Substitutions in an antibody Fv against prostaglandin E synthase 2

A loop phenylalanine stood out in this largely polar site on the glutaredoxin domain of human prostaglandin E synthase 2. Nothing here was measured; all structures and outcomes were predicted.

Target: SAAQLSLSSRLQLTLYQYKTCPFCSKVRAFLDFHALPYQVVEVNPVRRAEIKFSSYRKVPILVAQEGESSQQLNDSSVIISALKTYLVSGQPLEEIITYYPAMK

Starting Fv: VH: QVQLVQSGAEVKKPGSSVKVSCKASGGKFSEHYISWVRQAPGQGLEYLGEVFPLNGDTNYNKKFKGRVTITADKSTSTAYMELSSLRSEDTAVYYCARSGDFVPAFGIDIGYWGQGTMVTVSS VL: DVVMTQSPLSLPVTLGQPASISCRSSQSLLSSLNNTLLNWFQQRPGQSPRRLIYKASNRSSGVPDRFSGSGSGTDFTLKISRVEAEDVGVYYCMQSVQTPNTFGQGTKLEIK

Numbering is sequential along each chain, with no antibody scheme applied. Initially, heavy-chain Phe52, Leu54, Phe102 and Val103 surrounded that phenylalanine, target Phe53, while the light chain reached target Gln12, Gln39, Gln65 and Glu68. The template means the best design so far.

1. The first mutant combined heavy-chain Phe52→Tyr and Gly100→Asp with light-chain Asn34→Gly. Phe52 had packed against target Phe53; the others made only glancing contacts. Carrying these, the Fv was predicted to bind slightly more strongly and became the template. Tyr52 kept the packing and hydrogen-bonded to the Phe53 backbone, perhaps offsetting Asp100's placement near the like-charged target Glu68.

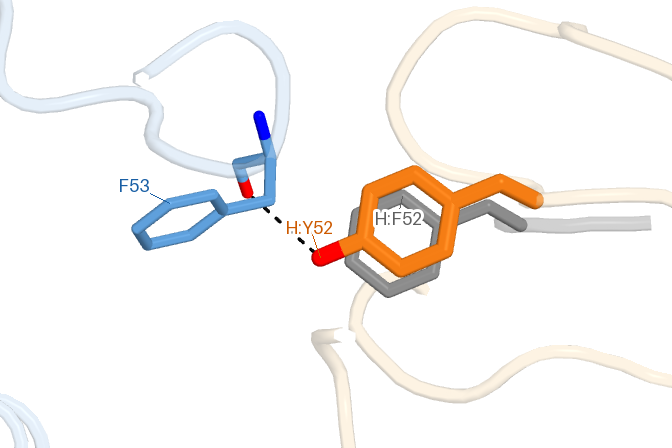
Heavy-chain Phe52→Tyr beside target Phe53, with the old side chain gray, the new orange and the target blue. The close-ups each come from a single predicted structure, whose polar contacts are dashed; the text counts only contacts that most of the models share.

2. Next came heavy-chain Ile110→Leu and Gly111→Arg with light-chain Leu33→Phe and Asn58→Asp. Only Leu33 had reached the target, brushing its Gln12, Thr14, Gln39 and Val41. The set greatly weakened predicted binding. No reliable pose emerged to explain why.

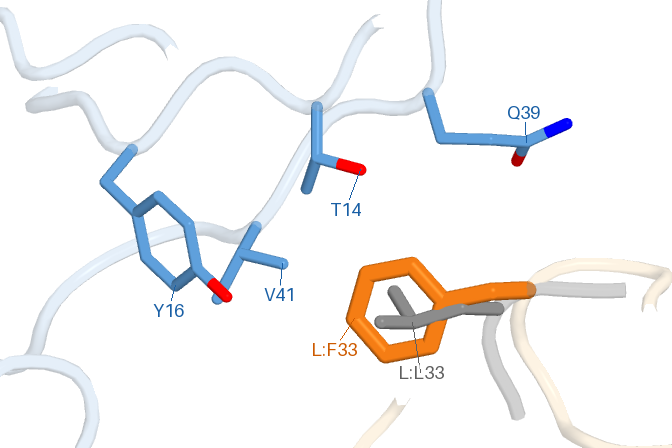
Light-chain Leu33→Phe with target Thr14, Tyr16, Gln39 and Val41.

3. Heavy-chain Phe102→His accompanied light-chain Asn35→Gln, Tyr54→His and Ser61→Arg. Phe102 had lain against target Phe53, Val63 and Ser70, while the others hydrogen-bonded to target Gln12, Gly67 and Glu68, respectively. Once these were introduced, the modelled interaction weakened sharply. The pose was uncertain, plausibly because hydrophobic packing and polar contacts were disturbed together.

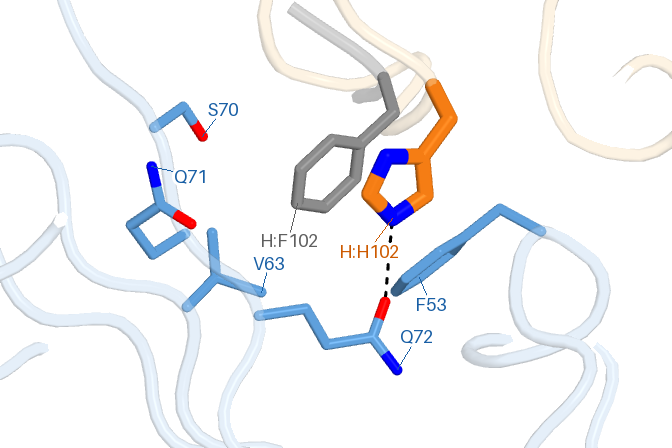
Heavy-chain Phe102→His with target Phe53, Val63 and Ser70.

4. Heavy-chain Tyr33→Ile and Gly111→Arg replaced two residues without persistent target contacts. The model said they weakened the interface. Arg111 formed a salt bridge with target Glu68, but heavy-chain Ile108 and light-chain Ser60 lost contacts there. Removing Tyr33 may also have cost the binding loops some support.

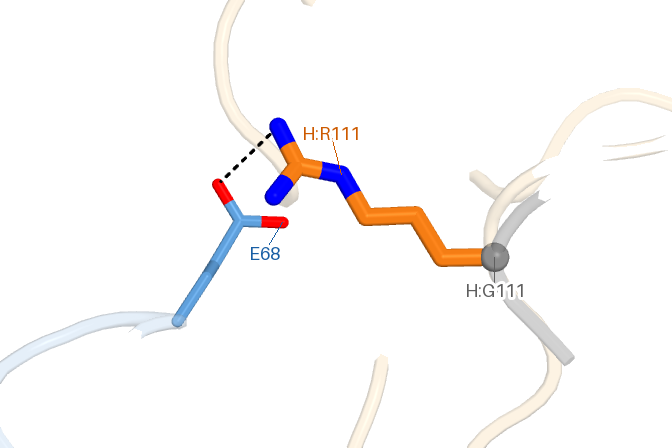
Heavy-chain Gly111→Arg with target Glu68.

5. Heavy-chain Asn55→Asp, Asp101→Asn and Gly111→Arg joined light-chain Leu33→Phe. Asn55 had hydrogen-bonded to the target's Lys52 backbone and Asp101 to its Ser70; Leu33 only skimmed the strands. Relative to the template, this mutant was predicted to favor complex formation, and replaced it. Asp55 and Arg111 made salt bridges with target Lys52 and Glu68, while Phe33 covered target Thr14, Gln39 and Val41. Charge pairing and broader packing probably helped, though Arg111 and Phe33 had both appeared in losing combinations.

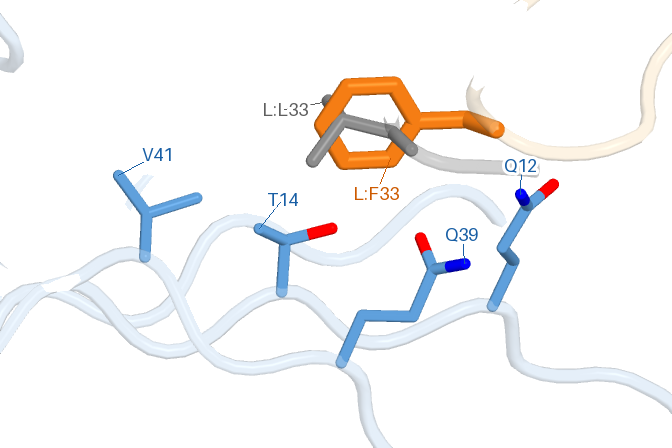
Light-chain Leu33→Phe with target Gln12, Thr14, Gln39 and Val41.

6. Heavy-chain Tyr52→Leu came with light-chain Ser32→Ala and Ser60→Lys. Tyr52 had held target Phe53, and Ser60 had hydrogen-bonded to target Glu68. The calculation suggested much poorer binding. There was no dependable pose, but losing tyrosine's ring and hydroxyl was one plausible cause.

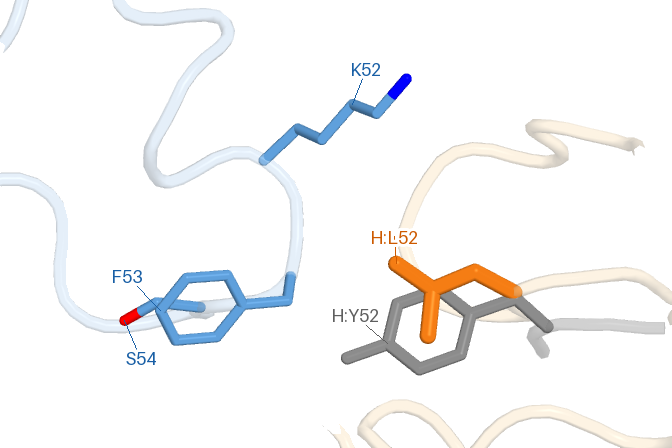
Heavy-chain Tyr52→Leu with target Lys52, Phe53 and Ser54.

7. Heavy-chain Glu31→Asn and Asp100→Lys removed two acids, the first hydrogen-bonded to target Ser55, the second grazing target Glu68 and Ser70. Carrying both, the Fv was predicted to bind about as well as the template, which stayed. Lys100 leaned on Glu68, and Asn31 bonded to the target's Phe53 backbone as heavy-chain Tyr52 let go of it. Gains and losses may have cancelled.

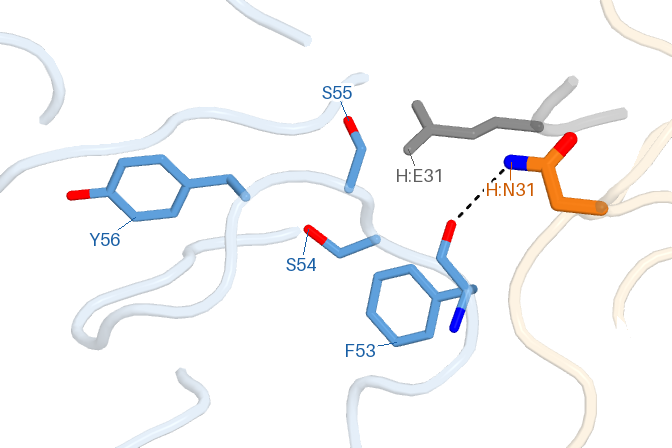
Heavy-chain Glu31→Asn with target Phe53, Ser54 and Ser55.

8. Heavy-chain Asp100→Lys returned with Ile110→Leu, whose isoleucine had no lasting target contact. The pair weakened predicted binding. Lys100 now rested on target Ser69, while heavy-chain Phe102 left target Ser70 and Gln72, and heavy-chain Val103 left target Phe53. This suggested a less favorable seating of CDR-H3.

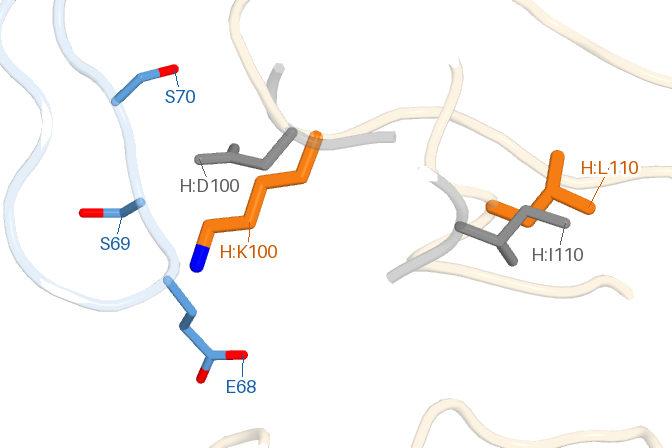
Heavy-chain Asp100→Lys and Ile110→Leu with target Glu68, Ser69 and Ser70.

9. Heavy-chain Ala105→Glu and light-chain Val97→Leu changed residues lacking regular target contact. Once they were in, the computed interaction weakened. Neither newcomer engaged the target, yet heavy-chain Phe106 lost target Thr14, and light-chain hydrogen bonds to target Gln12 and Gln65 disappeared. The effect was presumably indirect.

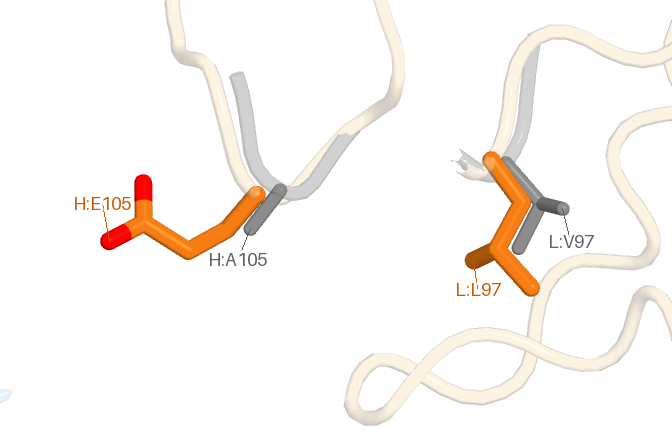
Heavy-chain Ala105→Glu and light-chain Val97→Leu, with no target residue near enough to draw.

10. Heavy-chain Lys28→Leu and Glu31→Tyr accompanied light-chain Tyr54→His and Ser61→His. Lys28 had sat near target Lys104, Glu31 had bonded to target Ser55, and the light-chain pair to target Glu68. The model said the interface weakened severely. It gave no trustworthy pose; disruption around Glu68 may have contributed.

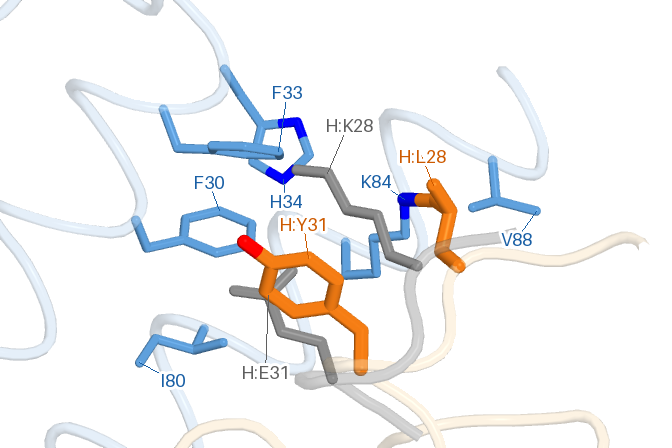
Heavy-chain Glu31→Tyr and Lys28→Leu with target Phe30, Phe33 and His34.

11. This mutant carried heavy-chain Tyr52→Phe, Phe106→Thr and Arg111→Phe, plus light-chain Ser32→Leu. Tyr52 had engaged target Phe53, Phe106 target Thr14, Val63 and Gln65, and Arg111 target Glu68. Relative to the template, the set seemed in the model to strongly disfavor complex formation. No clear pose remained, possibly because a hydroxyl, a packing ring and a charge went at once.

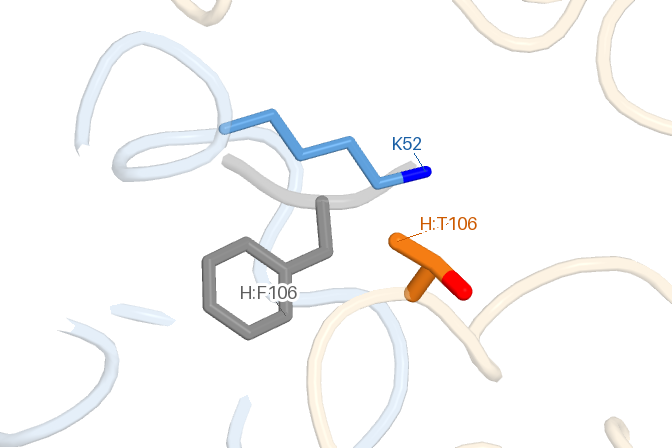
Heavy-chain Phe106→Thr with target Lys52.

12. Heavy-chain Tyr52→Val joined light-chain Tyr54→Lys, Ser60→His and Ser61→Arg, replacing one partner of target Phe53 and three of target Glu68. The prediction suggested far poorer binding. The pose was unresolved, but adding basic residues apparently could not make up for the contacts put at risk.

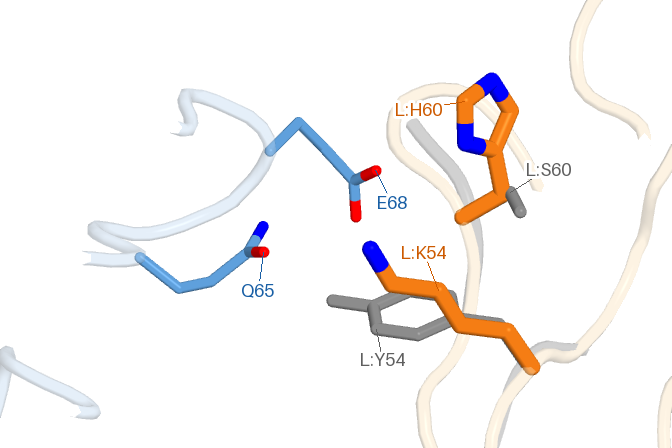
Light-chain Tyr54→Lys and Ser60→His with target Gln65 and Glu68.

13. Heavy-chain Tyr52→Ile and Asp55→Gln, with light-chain Phe33→Ser, altered the partners of the target's Phe53, Lys52 and strand surface. Carrying them, the Fv was predicted to be a weaker binder. Ile52 lost contact, Gln55 traded the salt bridge for contact with Phe53, and Ser33 made only backbone hydrogen bonds. Losing two rings probably cost packing.

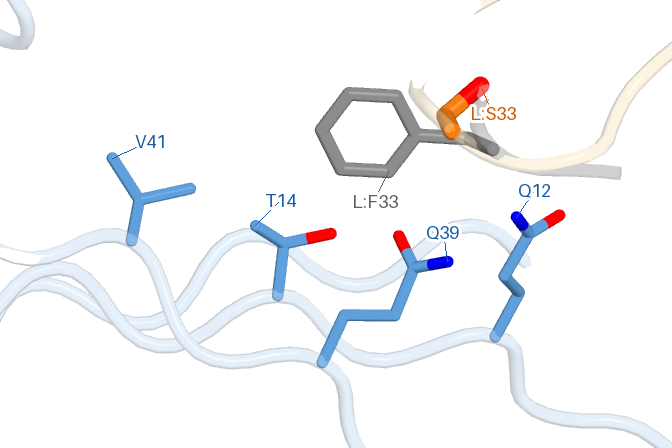
Light-chain Phe33→Ser with target Gln12, Thr14, Gln39 and Val41.

14. Heavy-chain Asp55→Gln and Asn101→Asp came with light-chain Phe33→Leu. Asp55 had paired with target Lys52, Asn101 had brushed target Ser70, and Phe33 had covered the strands. These substitutions weakened modelled binding. Asp101 gained hydrogen bonds to target Gln65 and Ser70, apparently too little to repay the lost salt bridge and packing on target Val41.

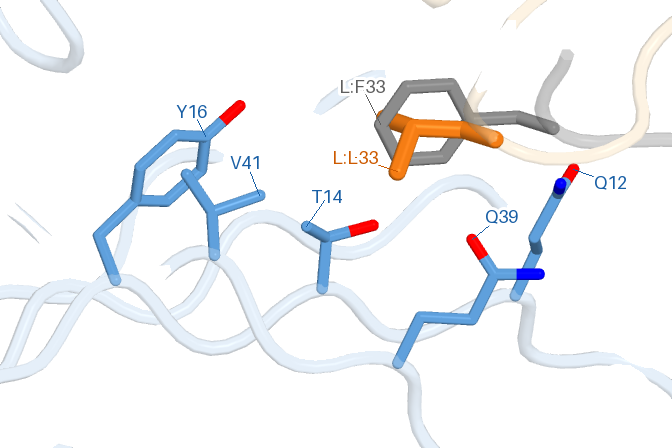
Light-chain Phe33→Leu with target Thr14, Gln39 and Val41.

15. Heavy-chain Glu31→Asp, Asp100→Gly, Asn101→Asp and Arg111→Gly went in together. Glu31 had bonded to target Ser55 and Arg111 to target Glu68; the others touched only lightly. Once they were introduced, the predicted interaction weakened drastically. No pose was convincing. Arg111's charge was gone, and two glycines may have loosened CDR-H3.

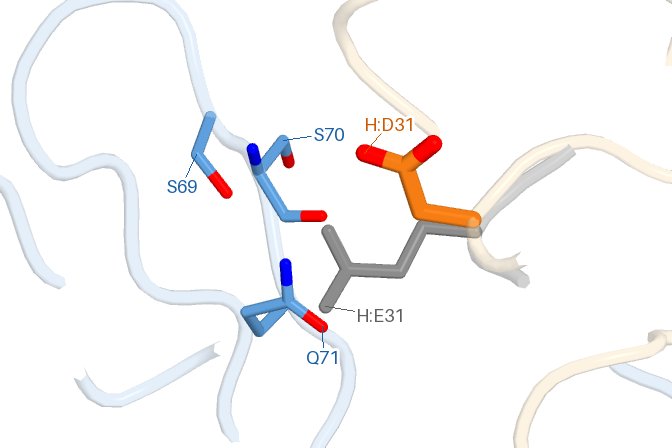
Heavy-chain Glu31→Asp with target Ser69, Ser70 and Gln71.

16. Heavy-chain Glu31→Asp, Asp55→Tyr and Phe106→Tyr joined light-chain Phe33→Leu. The acids had held target Ser55 and Lys52, and both rings had lain on the strands. The model said the interface weakened. Both tyrosines made hydrogen bonds, but position 55 lost its salt bridge and Leu33 packed only against target Gln39, probably a net loss.

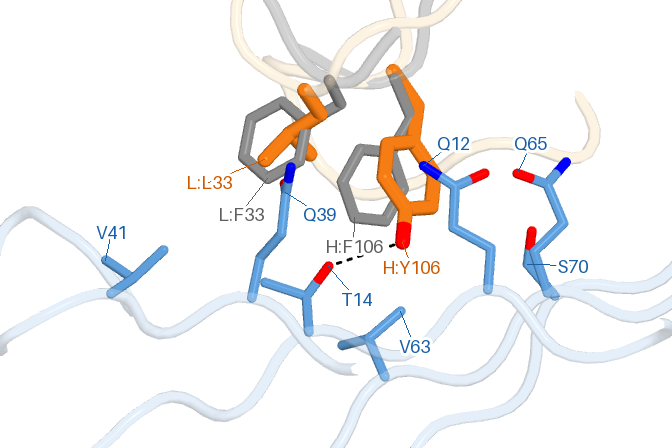
Heavy-chain Phe106→Tyr and light-chain Phe33→Leu with target Thr14, Gln39, Val63 and Gln65.

17. Heavy-chain Glu31→Asp and Phe106→Leu, with light-chain Phe33→Leu, changed the partner of target Ser55 and the same two rings. Relative to the template, they probably disfavored complex formation, though the prediction was uncertain. Asp31 paired with target Lys104, Leu106 kept only target Gln65, and Leu33 hardly reached the strands. Leucine seemed to cover this surface less fully.

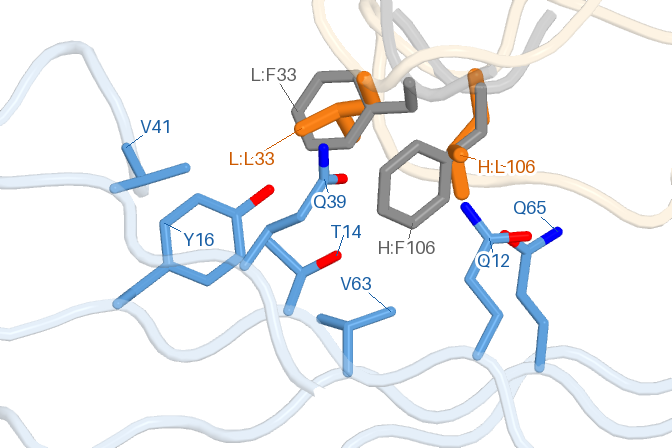
Light-chain Phe33→Leu and heavy-chain Phe106→Leu with target Thr14, Val41, Val63 and Gln65.

18. Heavy-chain Glu31→Asp, Asp100→Gly and Asn101→Asp accompanied light-chain Phe33→Leu, again affecting mainly the contacts with target Ser55 and the strands. The calculation suggested poorer binding. The pose shifted, with Asp101 engaging target Ser70 while heavy-chain Phe102 left target Ser70 and Gln72 and reached target Tyr16. That arrangement may have fitted less well.

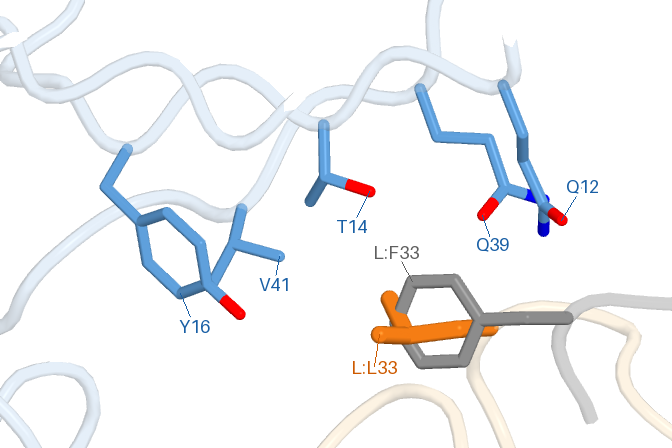
Light-chain Phe33→Leu with target Thr14, Tyr16, Gln39 and Val41.

19. Heavy-chain Glu31→Asn was paired with heavy-chain Pro104→Arg. Glu31 had bonded to target Ser55, whereas Pro104 had no consistent target contact. Carrying both, the Fv was predicted to bind more strongly and became the template. Neither new residue steadily touched the target. Heavy-chain Asn101 gained a hydrogen bond to target Ser70 and heavy-chain Phe102 lost target Gln72, so the contacts did not clearly explain the gain.

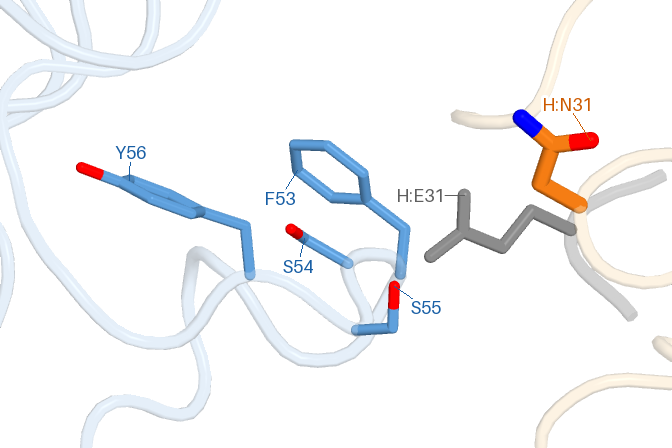
Heavy-chain Glu31→Asn with target Phe53, Ser54, Ser55 and Tyr56.

Mutant 19 was the best overall, with a confidently modelled interface and far better predicted binding than the starting Fv. It carried the substitutions of mutants 1, 5 and 19.

Final Fv: VH: QVQLVQSGAEVKKPGSSVKVSCKASGGKFSNHYISWVRQAPGQGLEYLGEVYPLDGDTNYNKKFKGRVTITADKSTSTAYMELSSLRSEDTAVYYCARSDNFVRAFGIDIRYWGQGTMVTVSS VL: DVVMTQSPLSLPVTLGQPASISCRSSQSLLSSFGNTLLNWFQQRPGQSPRRLIYKASNRSSGVPDRFSGSGSGTDFTLKISRVEAEDVGVYYCMQSVQTPNTFGQGTKLEIK

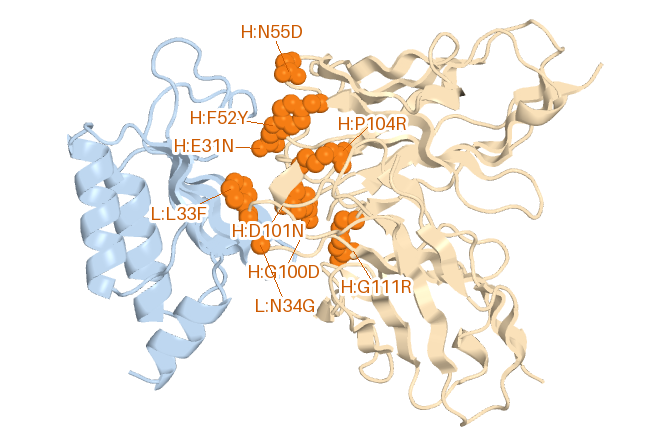
The final complex, with the target pale blue, the Fv pale orange and side chains differing from the start as orange spheres.

The predictions favored aromatic packing bordered by matched charges. Around target Phe53, that meant heavy-chain Tyr52, offering a ring and a hydroxyl, alongside hydrophobic Phe102 and Val103. Over the target's strands, it meant phenylalanines at heavy-chain 106 and light-chain 33. Target Lys52 was best served by acids at heavy-chain 55 and 57, and target Glu68 by heavy-chain Arg111 and light-chain Arg51, backed by hydrogen bonds from light-chain Tyr54, Ser60 and Ser61. Light-chain Asn35 and Lys55 supplied polar partners for target Gln12 and Gln65.

The predictions disfavored combinations that shrank those rings, removed the heavy-chain Asp55 or Arg111 salt bridges, or replaced the neutral partners of target Glu68 with histidine, lysine or arginine. Every mutant carried several substitutions, so these preferences were inferred from combinations, and even residues without steady target contact appeared to matter.